# Fitting a minibinder to a putative quinol monooxygenase

Where a protein surface mixes oily and charged side chains, a binder must cover the former without leaving the latter cut off from water and unpaired. Such a site poses the problem here, on a putative quinol monooxygenase from Thermoflexus.

The target sequence, possibly a single domain: MIGSKSKNVARSEKFPPWRLMMWQTTMYGTIARFRLKPGMENALMEQLRAFEGLKVPGFIMTYLYRMDSDPQEYYMVVLFQDRATYISNAESPGQDAYYRKMRALMESDPEWHDGEVVIRIASTSGLRH

The starting 92-residue minibinder: SKEEVKEVLKGLKSWYEDVKKALKIGEPLDPDFLEFIYFSRNQVRLIQDLTDEERQKLYDLLDIAEELVKSKSQKYLDAFEKTYKKVYSDLV

Backbone model:
Amino acid sequence: MIGSKSKNVARSEKFPPWRLMMWQTTMYGTIARFRLKPGMENALMEQLRAFEGLKVPGFIMTYLYRMDSDPQEYYMVVLFQDRATYISNAESPGQDAYYRKMRALMESDPEWHDGEVVIRIASTSGLRH
Amino acid sequence: SKEEVKEVLKGLKSWYEDVKKALKIGEPLDPDFLEFIYFSRNQVRLIQDLTDEERQKLYDLLDIAEELVKSKSQKYLDAFEKTYKKVYSDLV
């Protein structure tokens, strides 16, 4: 267990109530690795923005990383409010259709690494100066 | 229940004060600001004893909050404040 004593890891007295409310929930999601077909970068961004517009129940956020070592290699971090909403989305017909569009942009099937979020640490940079 | 609605609105008010502070000093809003809106939508979805109309009032407020974070427009600050007060009065 990372019980960090970092000055960026705060308890109730350093963080506003709304952050603490959110951090009490055990979020769930995936870290997916895939390789993108060359030239498909704009199409990938369009698909991710389209997903946000669907307002899928339980969806919280996505981070998409392009790797420094290989500009075709991406890691996508997807967070849902809980495991139940993650699974419900993954099993839905709408998600299957969405995934087929995403998959068409990739060289091969993604590696999926599903798991729960065990810690969230937020920067307080907005309060530093 | 009204207590559950009150807790959602209390969190959202605390969130809003930090949005205003960040916009006033020109600081970027970190991803938690948008993440909290989606979290709050799910909290509203889970309140079992709301009518569809009451739930929609809360969703409408959260839609304004989402647009505020994405646009940083002054008109969404005013819209949020007005709508928050009305939703609070109607549901709490």

All structures and binding outcomes here are computed, and none comes from an experiment. Every substitution is in the binder, and each mutant is compared with the template, the best design so far. The first template is the starting design, which cannot be reliably placed on the target.

## Mutant 1

What does F33->Y/E35->R/Y38->I do in helix 2?

Predicted affinity is about the same, and the template stays. Y33 lies against target W18 and R35 against target M22, while I38 finds no lasting partner. With no reliable starting pose, there are no earlier contacts to compare.

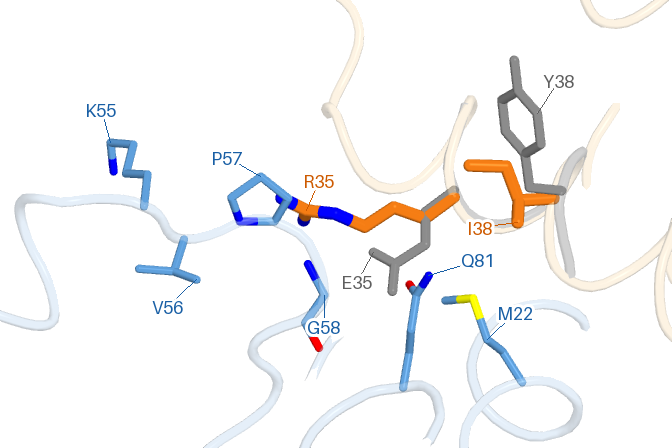
E35->R/Y38->I near target M22, K55 and Q81, with the old binder overlaid on the new pose; old side chains are gray, new ones orange and target residues blue. Dashes in these pictures mark polar contacts in a single prediction; the text counts only contacts that most of the models share.

## Mutant 2

How does the loop substitution E27->T fare?

The modelled interaction is essentially unchanged, so E27 remains. The shorter, uncharged threonine only grazes target G126, probably too little to anchor the binder.

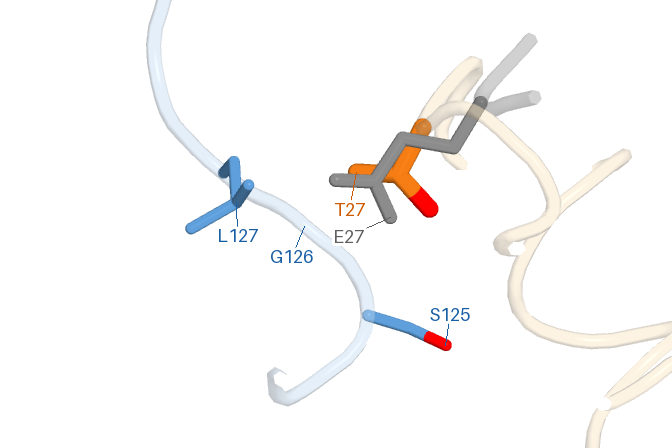
E27->T beside target S125, G126 and L127.

## Mutant 3

What follows from S14->F/W15->F in helix 1 together with N42->I in helix 2?

Predicted affinity decreases, and the mutant is dropped. Oily side chains replace polar ones at 14 and 42, but neither design docks convincingly, so contacts cannot explain the decline.

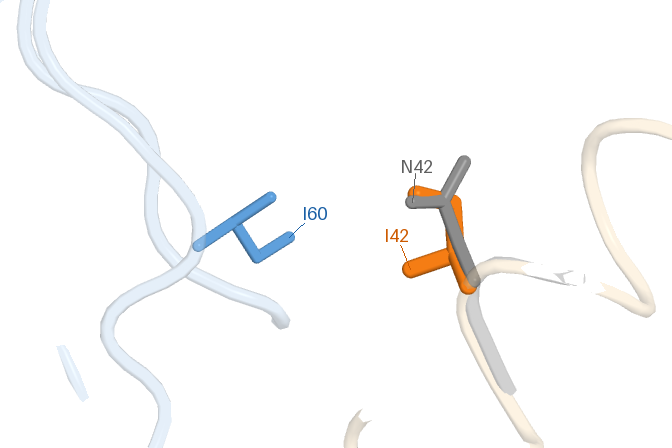
N42->I near target I60, with the old binder overlaid on the new pose.

## Mutant 4

What happens when F33->V/F36->I/Y38->F reshapes helix 2?

The modelled interaction gets weaker, leaving the template in place. Positions 33 and 36 lose their rings and 38 its hydroxyl, but the pose remains too uncertain to assign a cause.

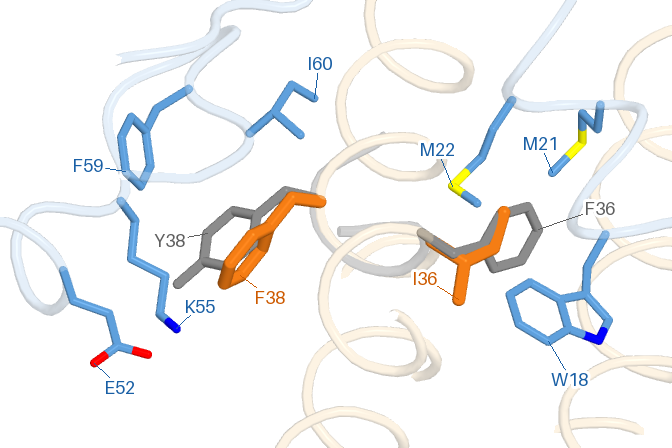
Y38->F/F36->I with target W18, M22, E52 and K55.

## Mutant 5

What is the effect of D32->E, which lengthens an acid in helix 2?

Predicted affinity increases greatly, and this mutant becomes the template. The binder now takes a well-defined pose. E32 rests against target W18, M22 and W23, hydrogen-bonds to W23 and forms salt bridges with R19 and R120. The extra methylene plausibly lets it cover oily surface while reaching the arginines.

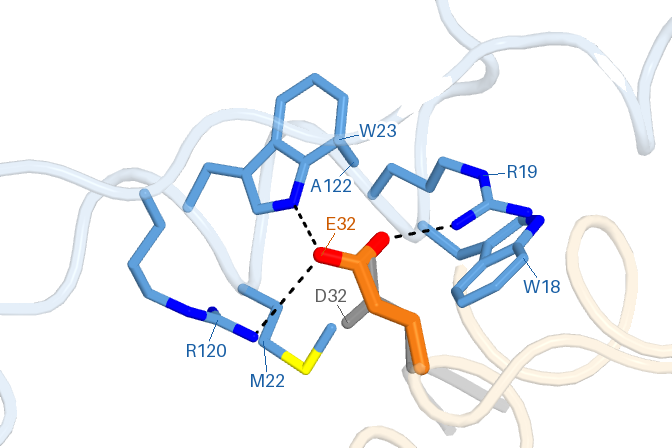
D32->E among target W18, R19, M22, W23 and R120.

## Mutant 6

How does the binder respond to W15->K/D18->Y in helix 1 plus F39->M in helix 2?

Predicted affinity is far lower, so none is kept. In the template, W15 leans on target W18, D18 hydrogen-bonds to that tryptophan and touches target P16, and F39 covers target M21, M22 and T25. The mutant loses its defined pose, though no substitution can be blamed individually.

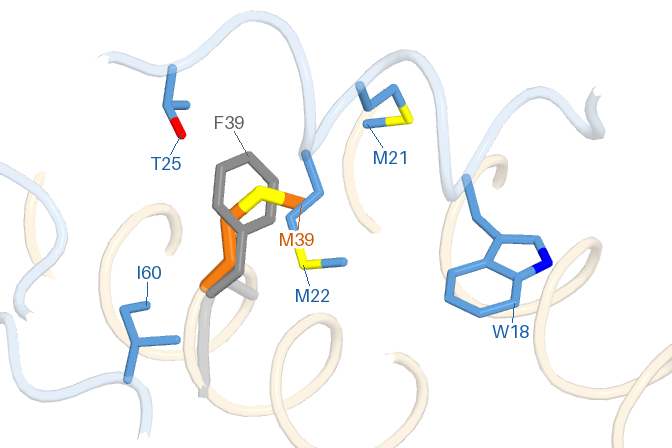
F39->M near target M21, M22 and T25, with the mutant overlaid on the earlier pose.

## Mutant 7

What does E32->V, a small branched hydrocarbon in helix 2, bring about?

The modelled interaction gets stronger, giving a new template. Valine still touches target W18 and M22 but gives up W23 and the salt bridges. Binder D30 also loses target R19, and E35 and F39 lose some packing, while N42 gains a hydrogen bond to the backbone of target F59. The contacts do not fully explain the gain, but suggest that covering W18 and M22 can serve without a charge.

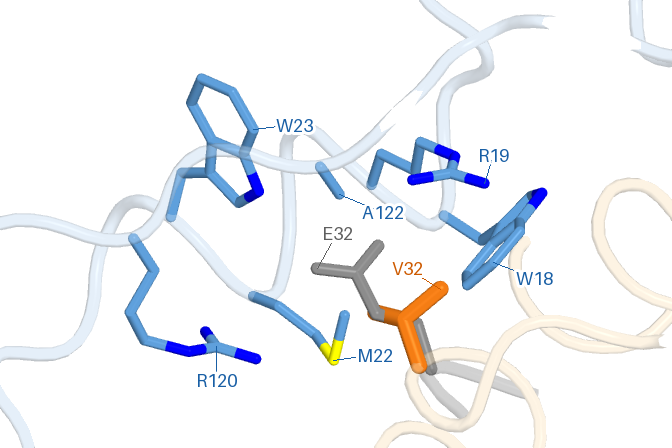
E32->V among target W18, R19, M22, W23 and R120.

## Mutant 8

What comes of placing a ring in the loop with E27->Y?

Predicted affinity holds about level, and the template is retained. E27 only brushes target S125, whereas tyrosine settles against target G126 and L127, and binder K21 also reaches L127. Packing near the target's chain end appears to add little.

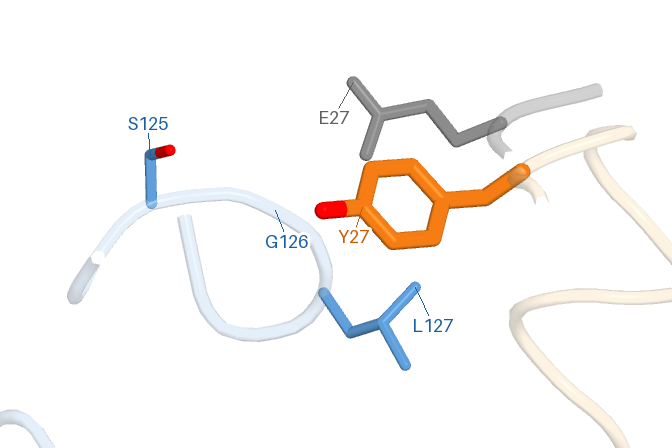
E27->Y beside target S125, G126 and L127.

## Mutant 9

How does K13->R/S14->L in helix 1 combine with V32->E in helix 2?

Predicted affinity decreases, so the V32 template stays. Neither residue at 13 engages the target consistently. S14 touches target P17 and W18, but leucine keeps only P17. E32 regains target R19, R120 and W23, and binder D30 regains R19, yet position 32 also loses W18. Poorer coverage of that tryptophan may be the cost, although the substitutions are not separated.

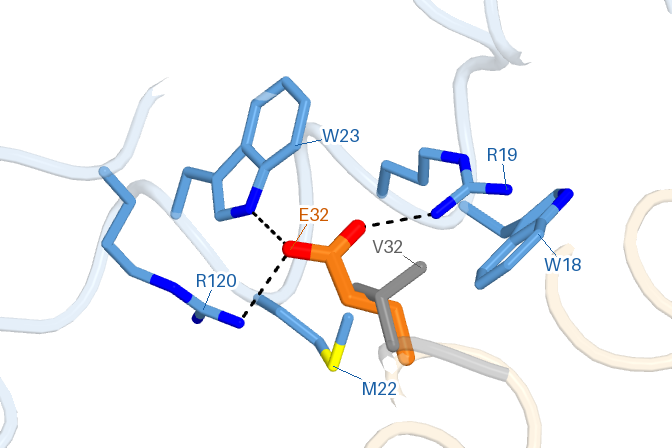
V32->E with target W18, R19, M22, W23 and R120.

## Mutant 10

What happens when D18->F exchanges an acid for a ring in helix 1?

The modelled interaction gets much weaker, and D18 is kept. Phenylalanine spreads over target P16, L127, R128 and H129, and binder V32 picks up target R19, but the hydrogen bond to target W18 disappears. A small acceptor seems worth more here than added surface, which also fits the D18->Y in mutant 6.

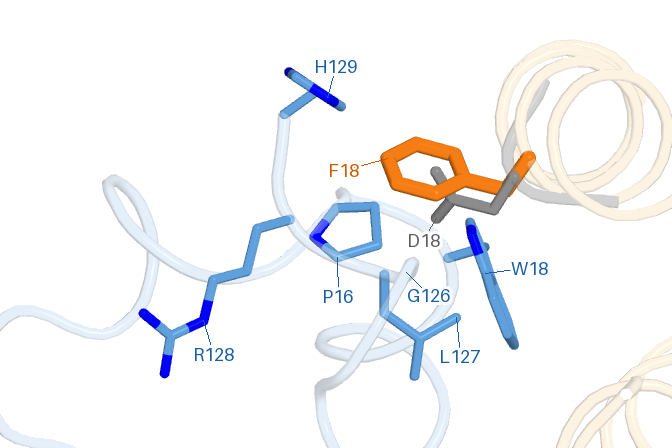
D18->F with target P16, W18, L127, R128 and H129.

## Mutant 11

What does a positive charge do in helix 1, through A22->R?

Predicted affinity barely moves, and the template stands. Alanine has no regular partner, while arginine comes close to the like-charged target R19. Water may screen the repulsion.

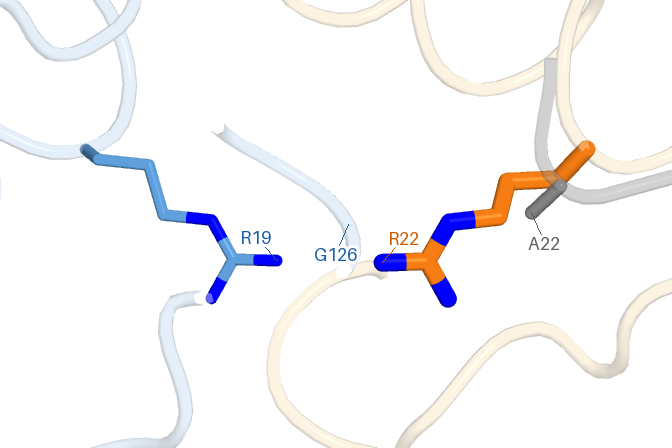
A22->R near target R19 and G126.

## Mutant 12

What is the result of removing a hydroxyl from helix 2 with Y38->F?

Predicted affinity is lower, so tyrosine stays. The ring still sits against target K55, F59 and I60, but loses its hydrogen bonds to E52 and K55 and its packing on E52. The hydroxyl therefore appears to earn its place between these charges.

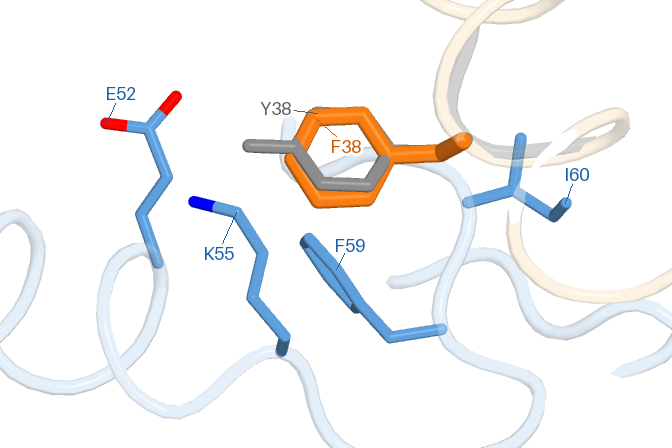
Y38->F with target E52, K55, F59 and I60.

## Mutant 13

Where does W15->L/K21->F in helix 1, joined by E35->K in helix 2, lead?

Predicted affinity decreases sharply, and the mutant is discarded. In the template, W15 meets target W18 and K21 meets target H129. E35 lies on target I60 and M61, hydrogen-bonds to Y63 and pairs with R120. No dependable pose survives. Lysine facing R120 could be unfavorable, but so could the smaller residue at 15.

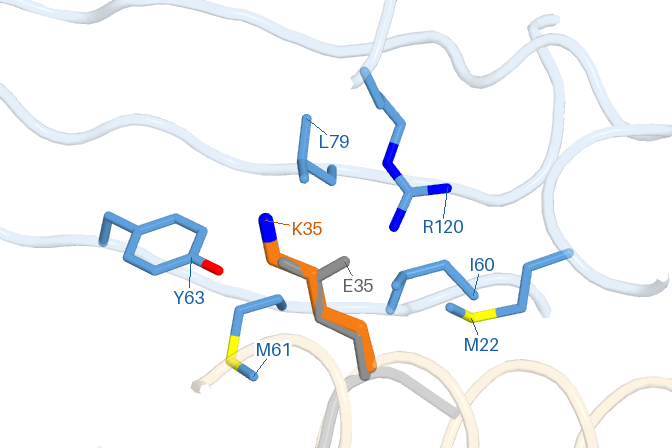
E35->K near target I60, M61, Y63 and R120, with the mutant overlaid on the earlier pose.

## Mutant 14

How does A22->R/E27->Y/V32->E, spanning helix 1, the loop and helix 2, perform?

The modelled interaction gets much stronger, and all three substitutions enter the template. Unlike valine, E32 engages target R19, R120 and W23, and this time it also keeps both W18 and M22. Binder S14 gains a hydrogen bond to the target's W18 backbone, D30 pairs with target R19, and E35 returns to target M22.

R22 again approaches target R19, and Y27 has no persistent contact. Each is neutral alone, and mutant 5 already carries E32, so the benefit seems to belong to the combination. The contacts leave its size unexplained.

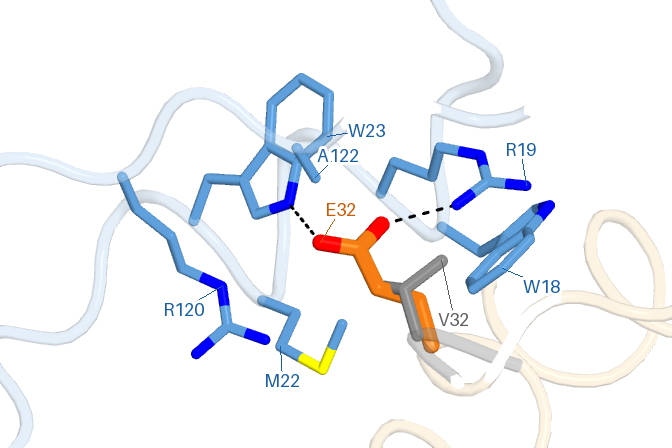
V32->E among target W18, R19, M22, W23 and R120.

## Mutant 15

What does E7->M do early in helix 1?

Predicted affinity is lower, and E7 remains. Both side chains merely skim target M21, so the contacts offer no explanation.

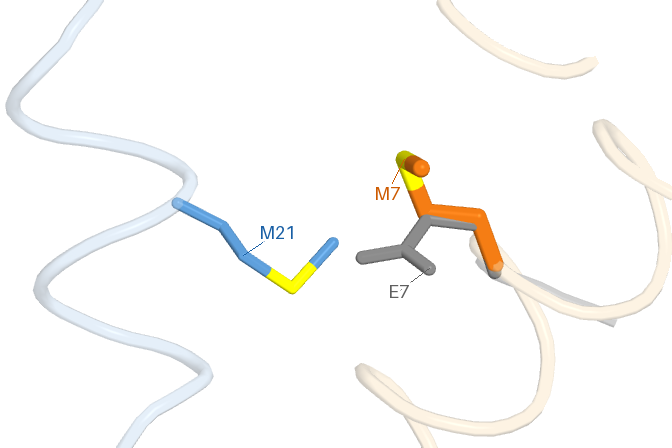
E7->M near target M21.

## Mutant 16

How does Q43->E, turning an amide into an acid in helix 2, turn out?

The modelled interaction stays much the same, as does the template. A glancing contact with target Q81 becomes a hydrogen bond, and binder Y27 touches target G126. The new bond may do little more than replace one to water.

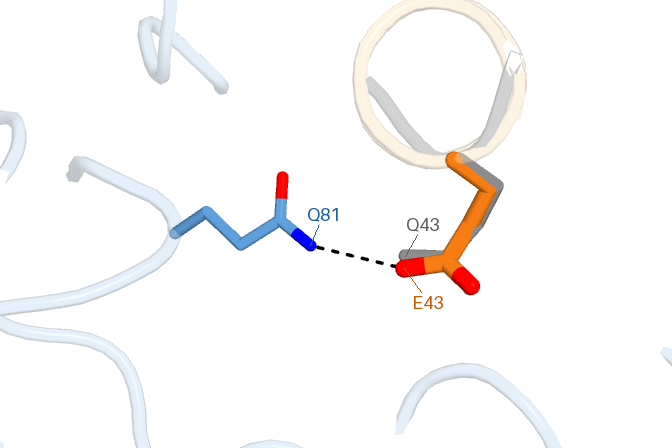
Q43->E beside target Q81.

## What the target wants

The best design is mutant 14, which differs from the start by A22->R/E27->Y/D32->E and has a well-defined pose and far higher predicted affinity.

Its sequence: SKEEVKEVLKGLKSWYEDVKKRLKIGYPLDPEFLEFIYFSRNQVRLIQDLTDEERQKLYDLLDIAEELVKSKSQKYLDAFEKTYKKVYSDLV

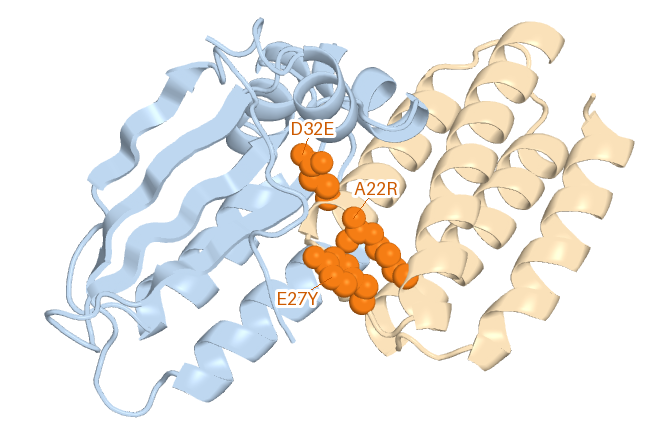
The final complex, with the target pale blue, the binder pale orange and side chains that differ from the start as orange spheres.

The predictions favor covering target W18, M21 and M22 with the binder's aromatic W15, F33, F36 and F39, although none is tested alone. Position 32 needs to reach W18 and M22: valine can, and glutamate, in the company of R22 and Y27, does best while also pairing with target R19 and R120.

Around this core, the models favor matched polar groups: aspartate at 18 for target W18, and tyrosine at 38 for target E52 and K55. On less direct evidence, they also favor a small serine at 14 and glutamate at 35 for target Y63 and R120. Binder N42 holds the target backbone at G58 and F59, while E66 and K70 in helix 3 pair with target K55 and E52.

The predictions argue against a ring at 18, losing the hydroxyl at 38, the shorter aspartate at 32 and methionine at 7. Extra contacts at the margins, from positions 27 and 43, bring no predicted gain by themselves.